# Binder design against HxlR

The target was the HTH-type transcriptional activator HxlR from Hyphomicrobiales.

Target sequence: MQKIDLRKAPDAGTWQNEAGFWAKVEEAGANPECDIRRLLRVVLNRWAPLILLNLAQEPRRFGDLRRRIPTLSQKVMTQNLRALEDAGLVSRSVVDTSPPQVTYALEPESGPLIEHLMQIAAWANDYTADA

Starting binder sequence: MKEEEVAKELKKELKKLSSDDSIMLSFAIGRELVKLAKKLGFTRKQRLELVLSFFEEALELQKEGDLSDEEIREIAVKIFLKFYKKVKKQ

This is the structural model for those sequences.
């Protein structure tokens, strides 16, 4: 018995209903700038999960993030932080010092995303580990 | 396999791991936890719970101050033995 048919799976997530779920999937495939596809591009690229997980530990200055992810160029880190800020997942604040210090922190709305990222990482560890 | 032997084997494997990034070290450790858990007969559900528990514990403790690599390894061994005790009782 084959068990999974997403078009018939009303338990396929927190979305409102089966029709709404499949409408969102079709929208994502047909429109690269739809809400779902745009958000996924921002949070599931090569670097955004690492940035988000580092910020889950504590708010961090830009230089601290660079030292913690040394393989990530300044340009790409800036691009990711801007995209995360624009998506409402990360806040940026300026501490009034000389020179001014920019600090990044998770918005409260990012908590569930962090939990999901850890679950994905756990799954990936299991999937890729050989016995 | 005795708990002391499991801890010794796990510590041996974890000492081989290093990373400049504590998150990446945690991912590498998680993979080693899964490898040993598979060898010791953990179900898939048990392995996923094991690794997630390790990630959650490491994240919570890191909020109180940076953890050294050795502290992260110690968390991993503690969490693994907790789960191993449950598996042996079944």
């Amino acid at each position: 018995m084959q068990k999974i048919d997403l078009r018939k799976a009303p338990d396929a997530g927190t979305w409102q209903n089966e029709a709404g779920f499949w409408a969102k999937v079709e929208e994502a495939g047909a429109n690269p700038e739809c809400d779902i596809r745009r958000l996924l591009r921002v949070v599931l690229n090569r670097w955004a999960p690492l940035i988000l997980l580092n910020l889950a530990q504590e708010p961090r200055r830009f230089g601290d993030l660079r030292r913690r992810i040394p393989t990530l160029s300044q340009k790409v880190m800036t691009q990711n932080l801007r995209a995360l800020e624009d998506a409402g997942l990360v806040s940026r604040s300026v501490v009034d010092t000389s020179p001014p210090q920019v600090t990044y922190a998770l918005e409260p709305e990012s908590g569930p995303l962090i939990e999901h990222l850890m679950q994905i990482a756990a799954w990936a560890n299991d999937y890729t580990a050989d016995a | 396999m005795k708990e002391e032997e499991v801890a010794k084997e796990l510590k041996k494997e974890l000492k081989k791991l290093s990373s400049d990034d504590s998150i990446m070290l945690s991912f590498a450790i998680g993979r080693e936890l899964v490898k040993l858990a598979k060898k010791l007969g953990f179900t898939r559900k048990q392995r996923l719970e094991l690794v997630l528990s390790f990630f959650e514990e490491a994240l919570e403790l890191q909020k109180e101050g940076d953890l050294s690599d050795e502290e992260i390894r110690e968390i991993a061994v503690k969490i693994f033995l907790k789960f191993y005790k449950k598996v042996k009782k079944q």

Every structure and binding outcome here was computed, and none was measured by experiment.

## Round 1

The variant combining binder edits arginine 31 to tyrosine, lysine 35 to glycine and leucine 52 to alanine showed reduced predicted binding. It could not be placed reliably on the target. Arg31 had hydrogen-bonded to the backbone of target Thr128, Leu52 had rested against target Met118 and Gln119, and Lys35 had made little contact. The edits' separate effects were unresolved.

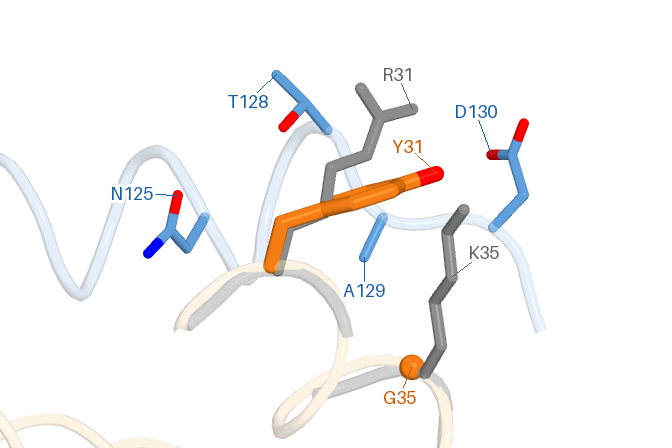
Arginine 31 to tyrosine and lysine 35 to glycine, overlaid on the earlier pose, with old side chains gray, new ones orange and target Asn125, Thr128, Ala129 and Asp130 blue. The close-ups each come from a single predicted structure, whose polar contacts are dashed; the text follows the consensus of the predictions, so the two can differ.

## Round 2

Think of phenylalanine 27 to isoleucine, arginine 31 to glycine and phenylalanine 55 to histidine as a joint downgrade to predicted binding. The binder's placement became uncertain. Its two phenylalanines had covered target Ala121, with Phe55 also reaching Met118 and Ala122. Weakening that nonpolar cover may have hurt, though Arg31 was removed too.

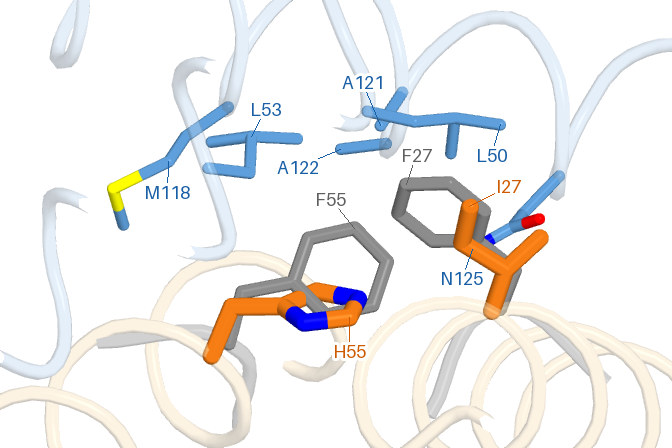
Phenylalanine 55 to histidine and phenylalanine 27 to isoleucine, with target Met118, Ala121, Ala122 and Asn125.

## Round 3

As for arginine 31 to tyrosine alone, the binder ended up with worse predicted binding and no dependable pose. This edit was therefore enough to cause a loss without its round 1 partners. A rigid, neutral ring probably could not replace the flexible, charged chain that had run along target Asn125 and bonded to Thr128.

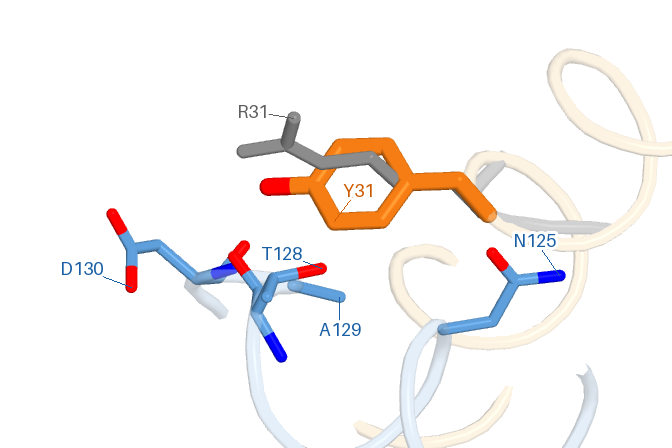
Arginine 31 to tyrosine, overlaid on the earlier pose, with target Asn125, Thr128, Ala129 and Asp130.

## Round 4

The valine 51 to glutamine variant showed greatly improved predicted binding and became the running best. Valine, on the binder's third helix, had only leaned against target Ala122. Glutamine kept that contact and added hydrogen bonds to the Ala122 backbone and to target Asn125, suggesting that its amide satisfied polar groups valine could not. Binder Asp21 also gained a hydrogen bond to target Asn54, although the salt bridge from binder Arg44 to target Asp126 disappeared.

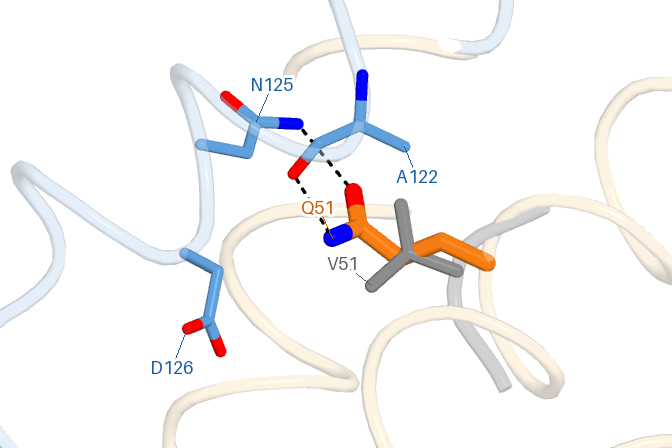
Valine 51 to glutamine, with target Ala122, Asn125 and Asp126.

## Round 5

Together, phenylalanine 27 to glutamine, arginine 31 to asparagine and lysine 63 to isoleucine were a large downgrade to predicted binding. No trustworthy complex emerged. In the running best, Phe27 lay against target Leu53 and Ala121, Arg31 bonded to both backbone and side chain of target Thr128, and Lys63 only grazed the target. The first two substitutions were the likelier causes, but none was isolated.

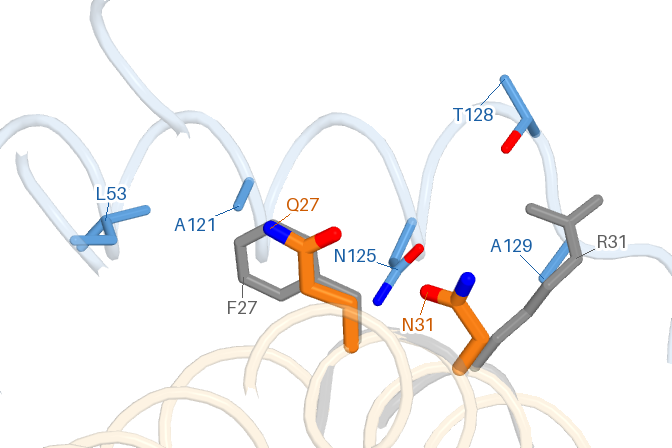
Arginine 31 to asparagine and phenylalanine 27 to glutamine, overlaid on the earlier pose, with target Leu53, Ala121, Asn125 and Thr128.

## Round 6

With arginine 31 to lysine, the binder was predicted to bind about as well as before, and the running best kept arginine. Lysine lost the backbone bond to target Thr128 but still hydrogen-bonded to that residue and lay along Asn125 and Ala129. A long, positively charged hydrogen-bond donor appeared sufficient here.

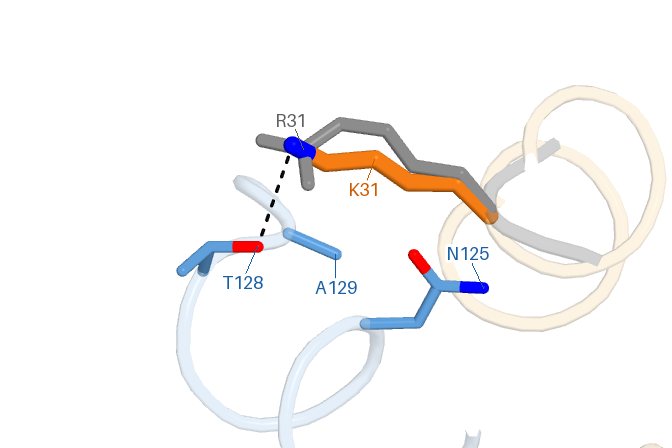
Arginine 31 to lysine, with target Asn125, Thr128 and Ala129.

## Round 7

The variant with isoleucine 23 to methionine, methionine 24 to leucine and arginine 31 to alanine showed sharply reduced predicted binding. All three sites, on the binder's second helix, lost contact. Met23 kept target Leu53 and Gln57 but gave up Leu50 and Asn54, Leu24 scarcely reached target Leu50, and Ala31 was too short to bond to target Thr128. Any of these losses could have contributed.

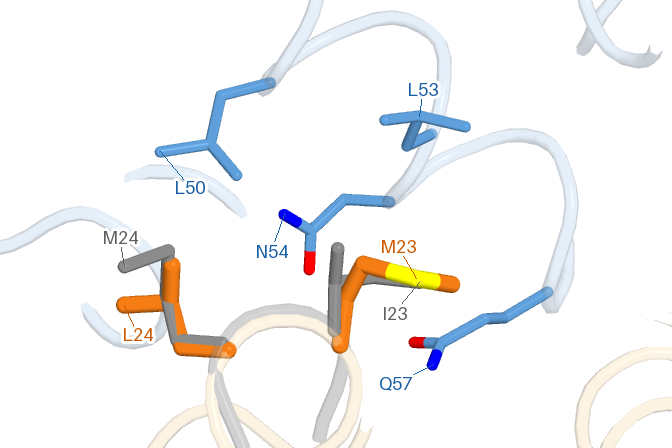
Isoleucine 23 to methionine and methionine 24 to leucine, with target Leu50, Leu53, Asn54 and Gln57.

## Round 8

Think of arginine 47 to tyrosine, glutamine 51 to leucine and lysine 63 to phenylalanine as a steep combined downgrade to predicted binding. The modelled pose was unreliable. Tyrosine lacked the charge for Arg47's salt bridge with target Asp126, and leucine lacked the amide with which Gln51 bonded to target Ala122 and Asn125. Both plausibly mattered more than Lys63's faint contacts.

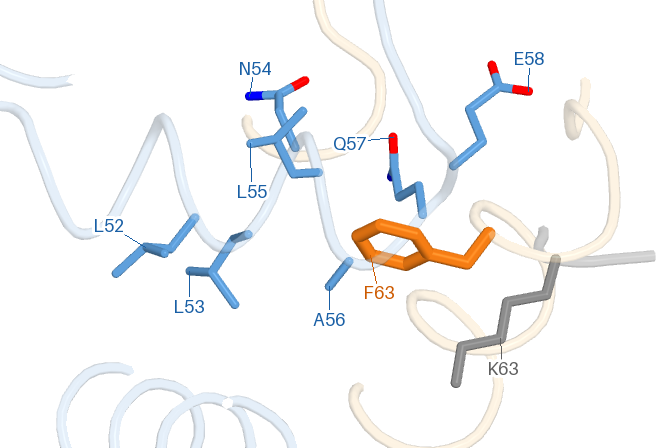
Lysine 63 to phenylalanine, overlaid on the earlier pose, with target Ala56, Gln57 and Glu58.

## Round 9

As for arginine 31 to proline, the binder ended up with far worse predicted binding and no well-defined position on the target. Proline could not supply the hydrogen bonds to target Thr128, and it probably also distorted the binder's second helix.

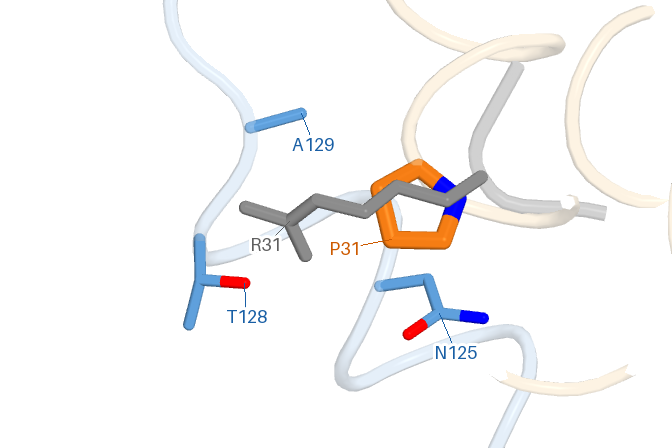
Arginine 31 to proline, with target Asn125, Thr128 and Ala129.

## Round 10

The leucine 59 to tryptophan variant showed reduced predicted binding. Leucine had sat against target Ala56, Gln57 and Met118. Tryptophan kept these, reached target Leu53 and Ile114, and bonded to the Ala56 backbone. However, binder Asp21 and Ser22 lost their hydrogen bonds to target Asn54 and Gln57, respectively. The larger ring may have fitted locally by displacing another part of the interface.

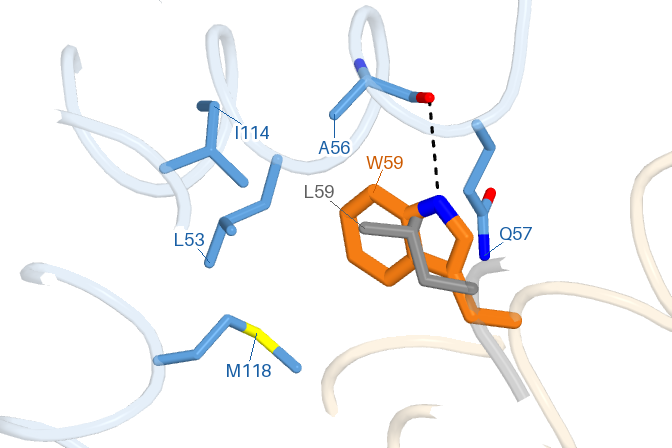
Leucine 59 to tryptophan, with target Leu53, Ala56, Gln57, Ile114 and Met118.

## Round 11

Isoleucine 23 to tryptophan, arginine 31 to leucine and lysine 35 to methionine amounted to a downgrade in predicted binding. Trp23 bonded to the backbone of target Leu53 and reached Met118, but left Leu50, while binder Leu59 lost its own contact with Met118. Leu31 offered no hydrogen bond to target Thr128, and Met35 remained peripheral. Crowding and lost polar contacts were both possible causes.

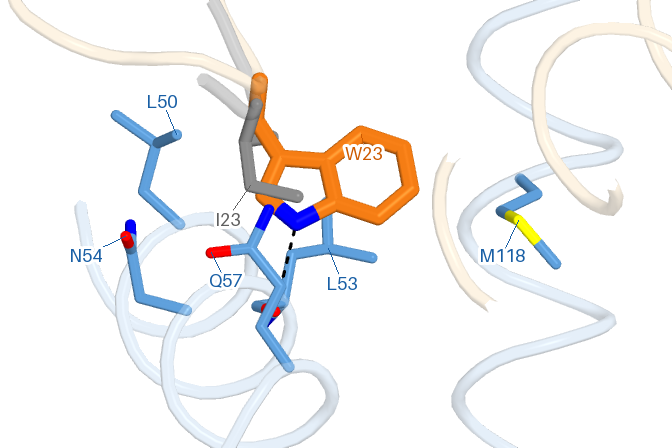
Isoleucine 23 to tryptophan, with target Leu50, Leu53, Asn54, Gln57 and Met118.

## Round 12

With phenylalanine 27 to leucine, lysine 38 to leucine and glutamine 51 to phenylalanine, the binder was predicted to bind far worse. It could not be docked with confidence. The edits removed the ring beside target Leu53 and Ala121, the amine that bonded to the backbone of target Asp126 and Ala129, and the amide gained in round 4. Their shares of the loss were unknown.

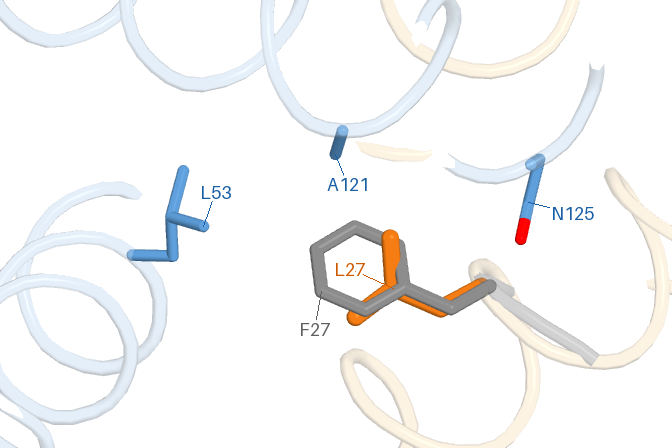
Phenylalanine 27 to leucine, overlaid on the earlier pose, with target Leu53, Ala121 and Asn125.

## Round 13

The variant with aspartate 21 to valine, arginine 47 to proline and leucine 59 to phenylalanine showed greatly reduced predicted binding. Its pose remained in doubt. Valine could not form Asp21's hydrogen bond to target Asn54, and proline removed a salt-bridge partner of target Asp126 while threatening the binder's third helix. Phenylalanine may also have crowded the site beside target Met118.

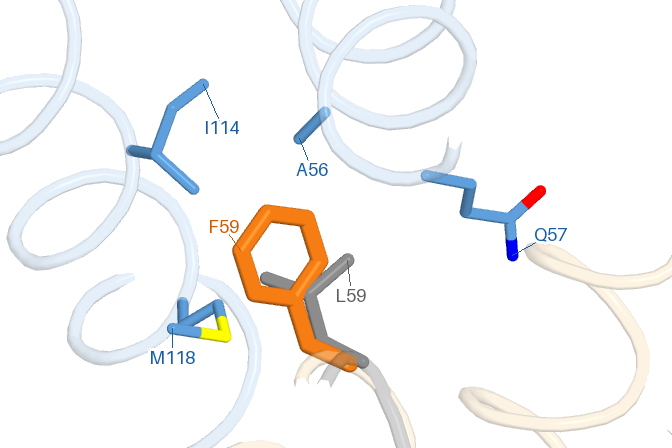
Leucine 59 to phenylalanine, overlaid on the earlier pose, with target Ala56, Gln57, Ile114 and Met118.

## Round 14

Think of leucine 59 to alanine as a downgrade to predicted binding. Alanine made no lasting contact with the target, and binder Asp21 and Ile23 both lost hold of target Asn54. Since tryptophan had also fared worse, the site seemed to suit a medium-sized nonpolar side chain.

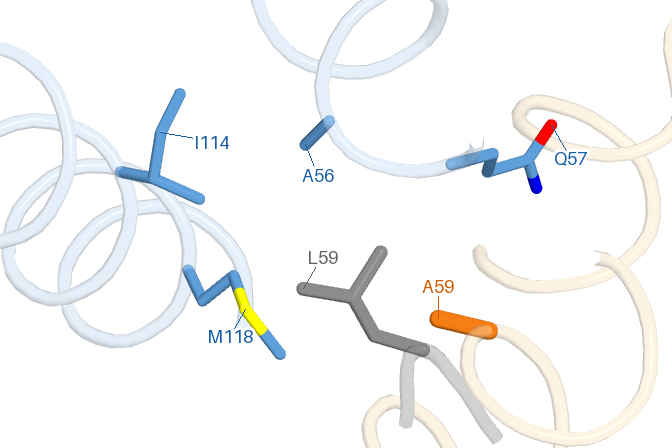
Leucine 59 to alanine, with target Ala56, Gln57, Ile114 and Met118.

## Round 15

As for lysine 63 to arginine, the binder's predicted binding stayed about level, and the edit was not kept. Where lysine had only brushed target Ala56 and Gln57, arginine bonded to the Ala56 backbone and lay against Gln57. A bond at this edge may have gained little over one to water.

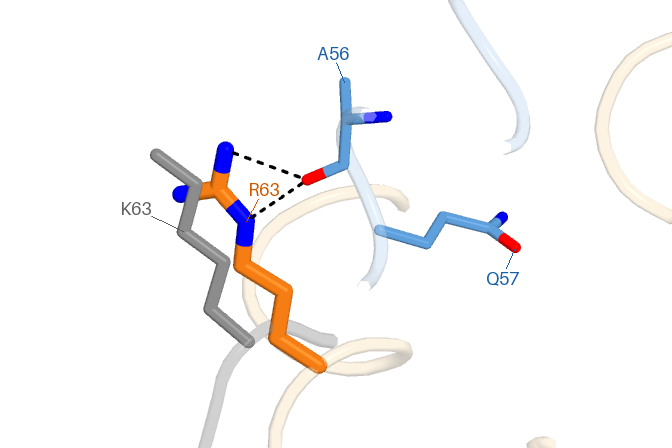
Lysine 63 to arginine, with target Ala56 and Gln57.

## Round 16

The arginine 31 to glutamate variant showed reduced predicted binding. Glutamate lost both bonds to target Thr128 and only skimmed Asn125 and Ala129, while binder Asp21 lost its bond to target Asn54. A carboxylate cannot donate a hydrogen bond to a backbone carbonyl, and it was probably also unwelcome near the target's acidic Asp126 and Asp130.

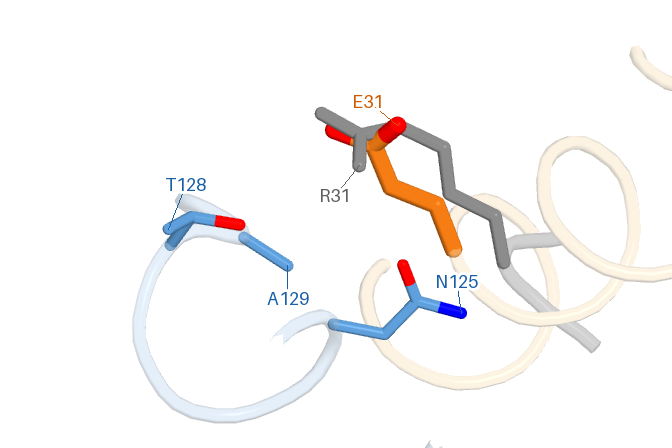
Arginine 31 to glutamate, with target Asn125, Thr128 and Ala129.

## Round 17

Glutamine 62 to serine was an upgrade to predicted binding and gave the new running best, alongside Gln51. Both side chains touched target Gln57, and the only change elsewhere was that binder Ile23 lost contact with that residue. The contacts did not explain the gain.

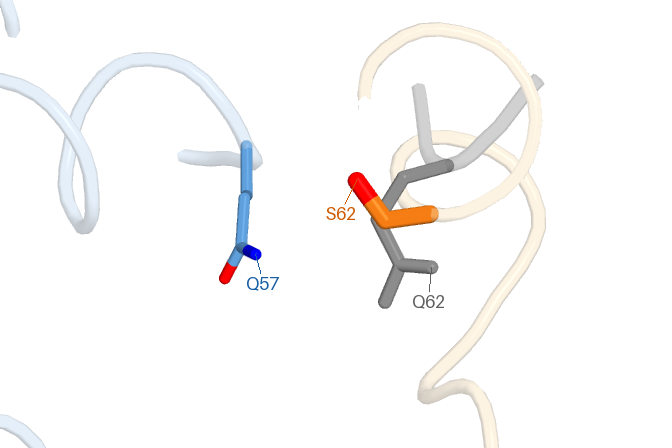
Glutamine 62 to serine, with target Gln57.

## Round 18

With aspartate 21 to glutamate, the binder was predicted to bind worse. The longer side chain, in a binder loop, left target Asn54 to bond with Thr71 and touch Ile69 and Pro70. Binder Asp20, Ser22 and Leu59 lost contacts with target Pro70, Gln57 and Met118, respectively. With the charge unchanged, the extra length probably shifted the fit.

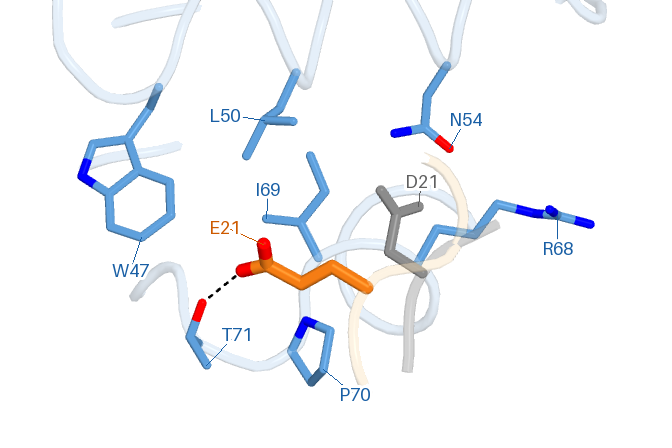
Aspartate 21 to glutamate, with target Asn54, Ile69, Pro70 and Thr71.

## Round 19

The variant with valine 34 to alanine, glutamate 56 to arginine and phenylalanine 83 to tryptophan showed improved predicted binding and became the running best. Glu56 had hardly reached target Met118, whereas Arg56 formed a salt bridge with target Glu115. Ala34 made less contact with target Asp126, perhaps leaving room for binder Arg44 and Leu48, which both regained that residue. Binder Lys38 lost its hydrogen bonds to the target backbone, and position 83 stayed off the interface. No single edit could be credited.

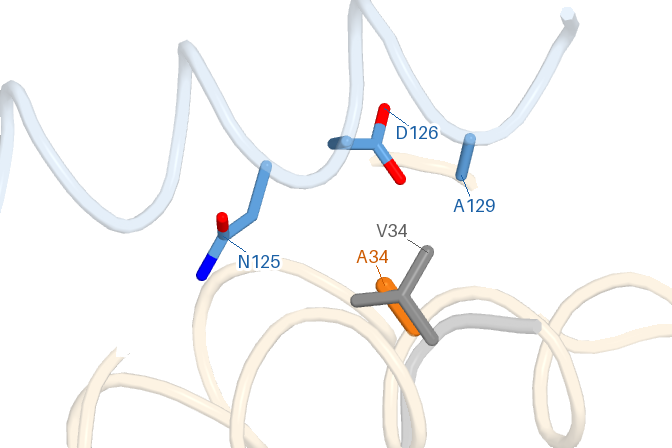
Valine 34 to alanine, with target Asn125, Asp126 and Ala129.

## The final design

The best design overall carried Gln51, Ser62, Ala34, Arg56 and Trp83. Its interface was modelled with confidence, and its predicted binding was far better than the starting design's.

Final binder sequence: MKEEEVAKELKKELKKLSSDDSIMLSFAIGRELAKLAKKLGFTRKQRLELQLSFFREALELSKEGDLSDEEIREIAVKIFLKWYKKVKKQ

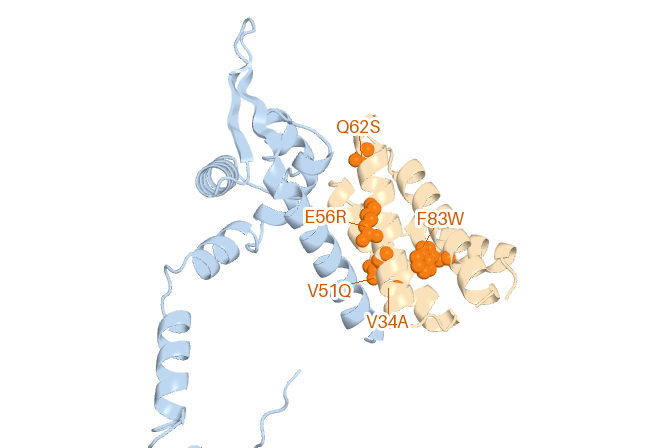
The final complex, with the target pale blue, the binder pale orange and side chains that differ from the start as orange spheres.

## What this target wants

The predictions favored a nonpolar core, with binder Ile23, Met24 and Phe27 over target Leu50, Leu53 and Ala121, and binder Leu52, Phe55 and Leu59 around target Met118 and Ala122. Only position 59 was varied alone, and there leucine beat both a larger and a smaller side chain.

Around that core, they favored polar groups with the right reach: binder Gln51 for target Ala122 and Asn125, arginine or lysine at 31 for target Thr128, and aspartate over glutamate at 21. Serine was preferred to glutamine at 62, for unclear reasons. Positive charges complemented the acidic surface, with binder Arg44 and Arg47 at target Asp126, Lys38 at target Asp130 and Arg56 at target Glu115, though none of these was tested alone.

The predictions argued against aromatic or acidic replacements at binder position 31, prolines within the contacting helices, and bulk that adds local contacts at the expense of hydrogen bonds elsewhere.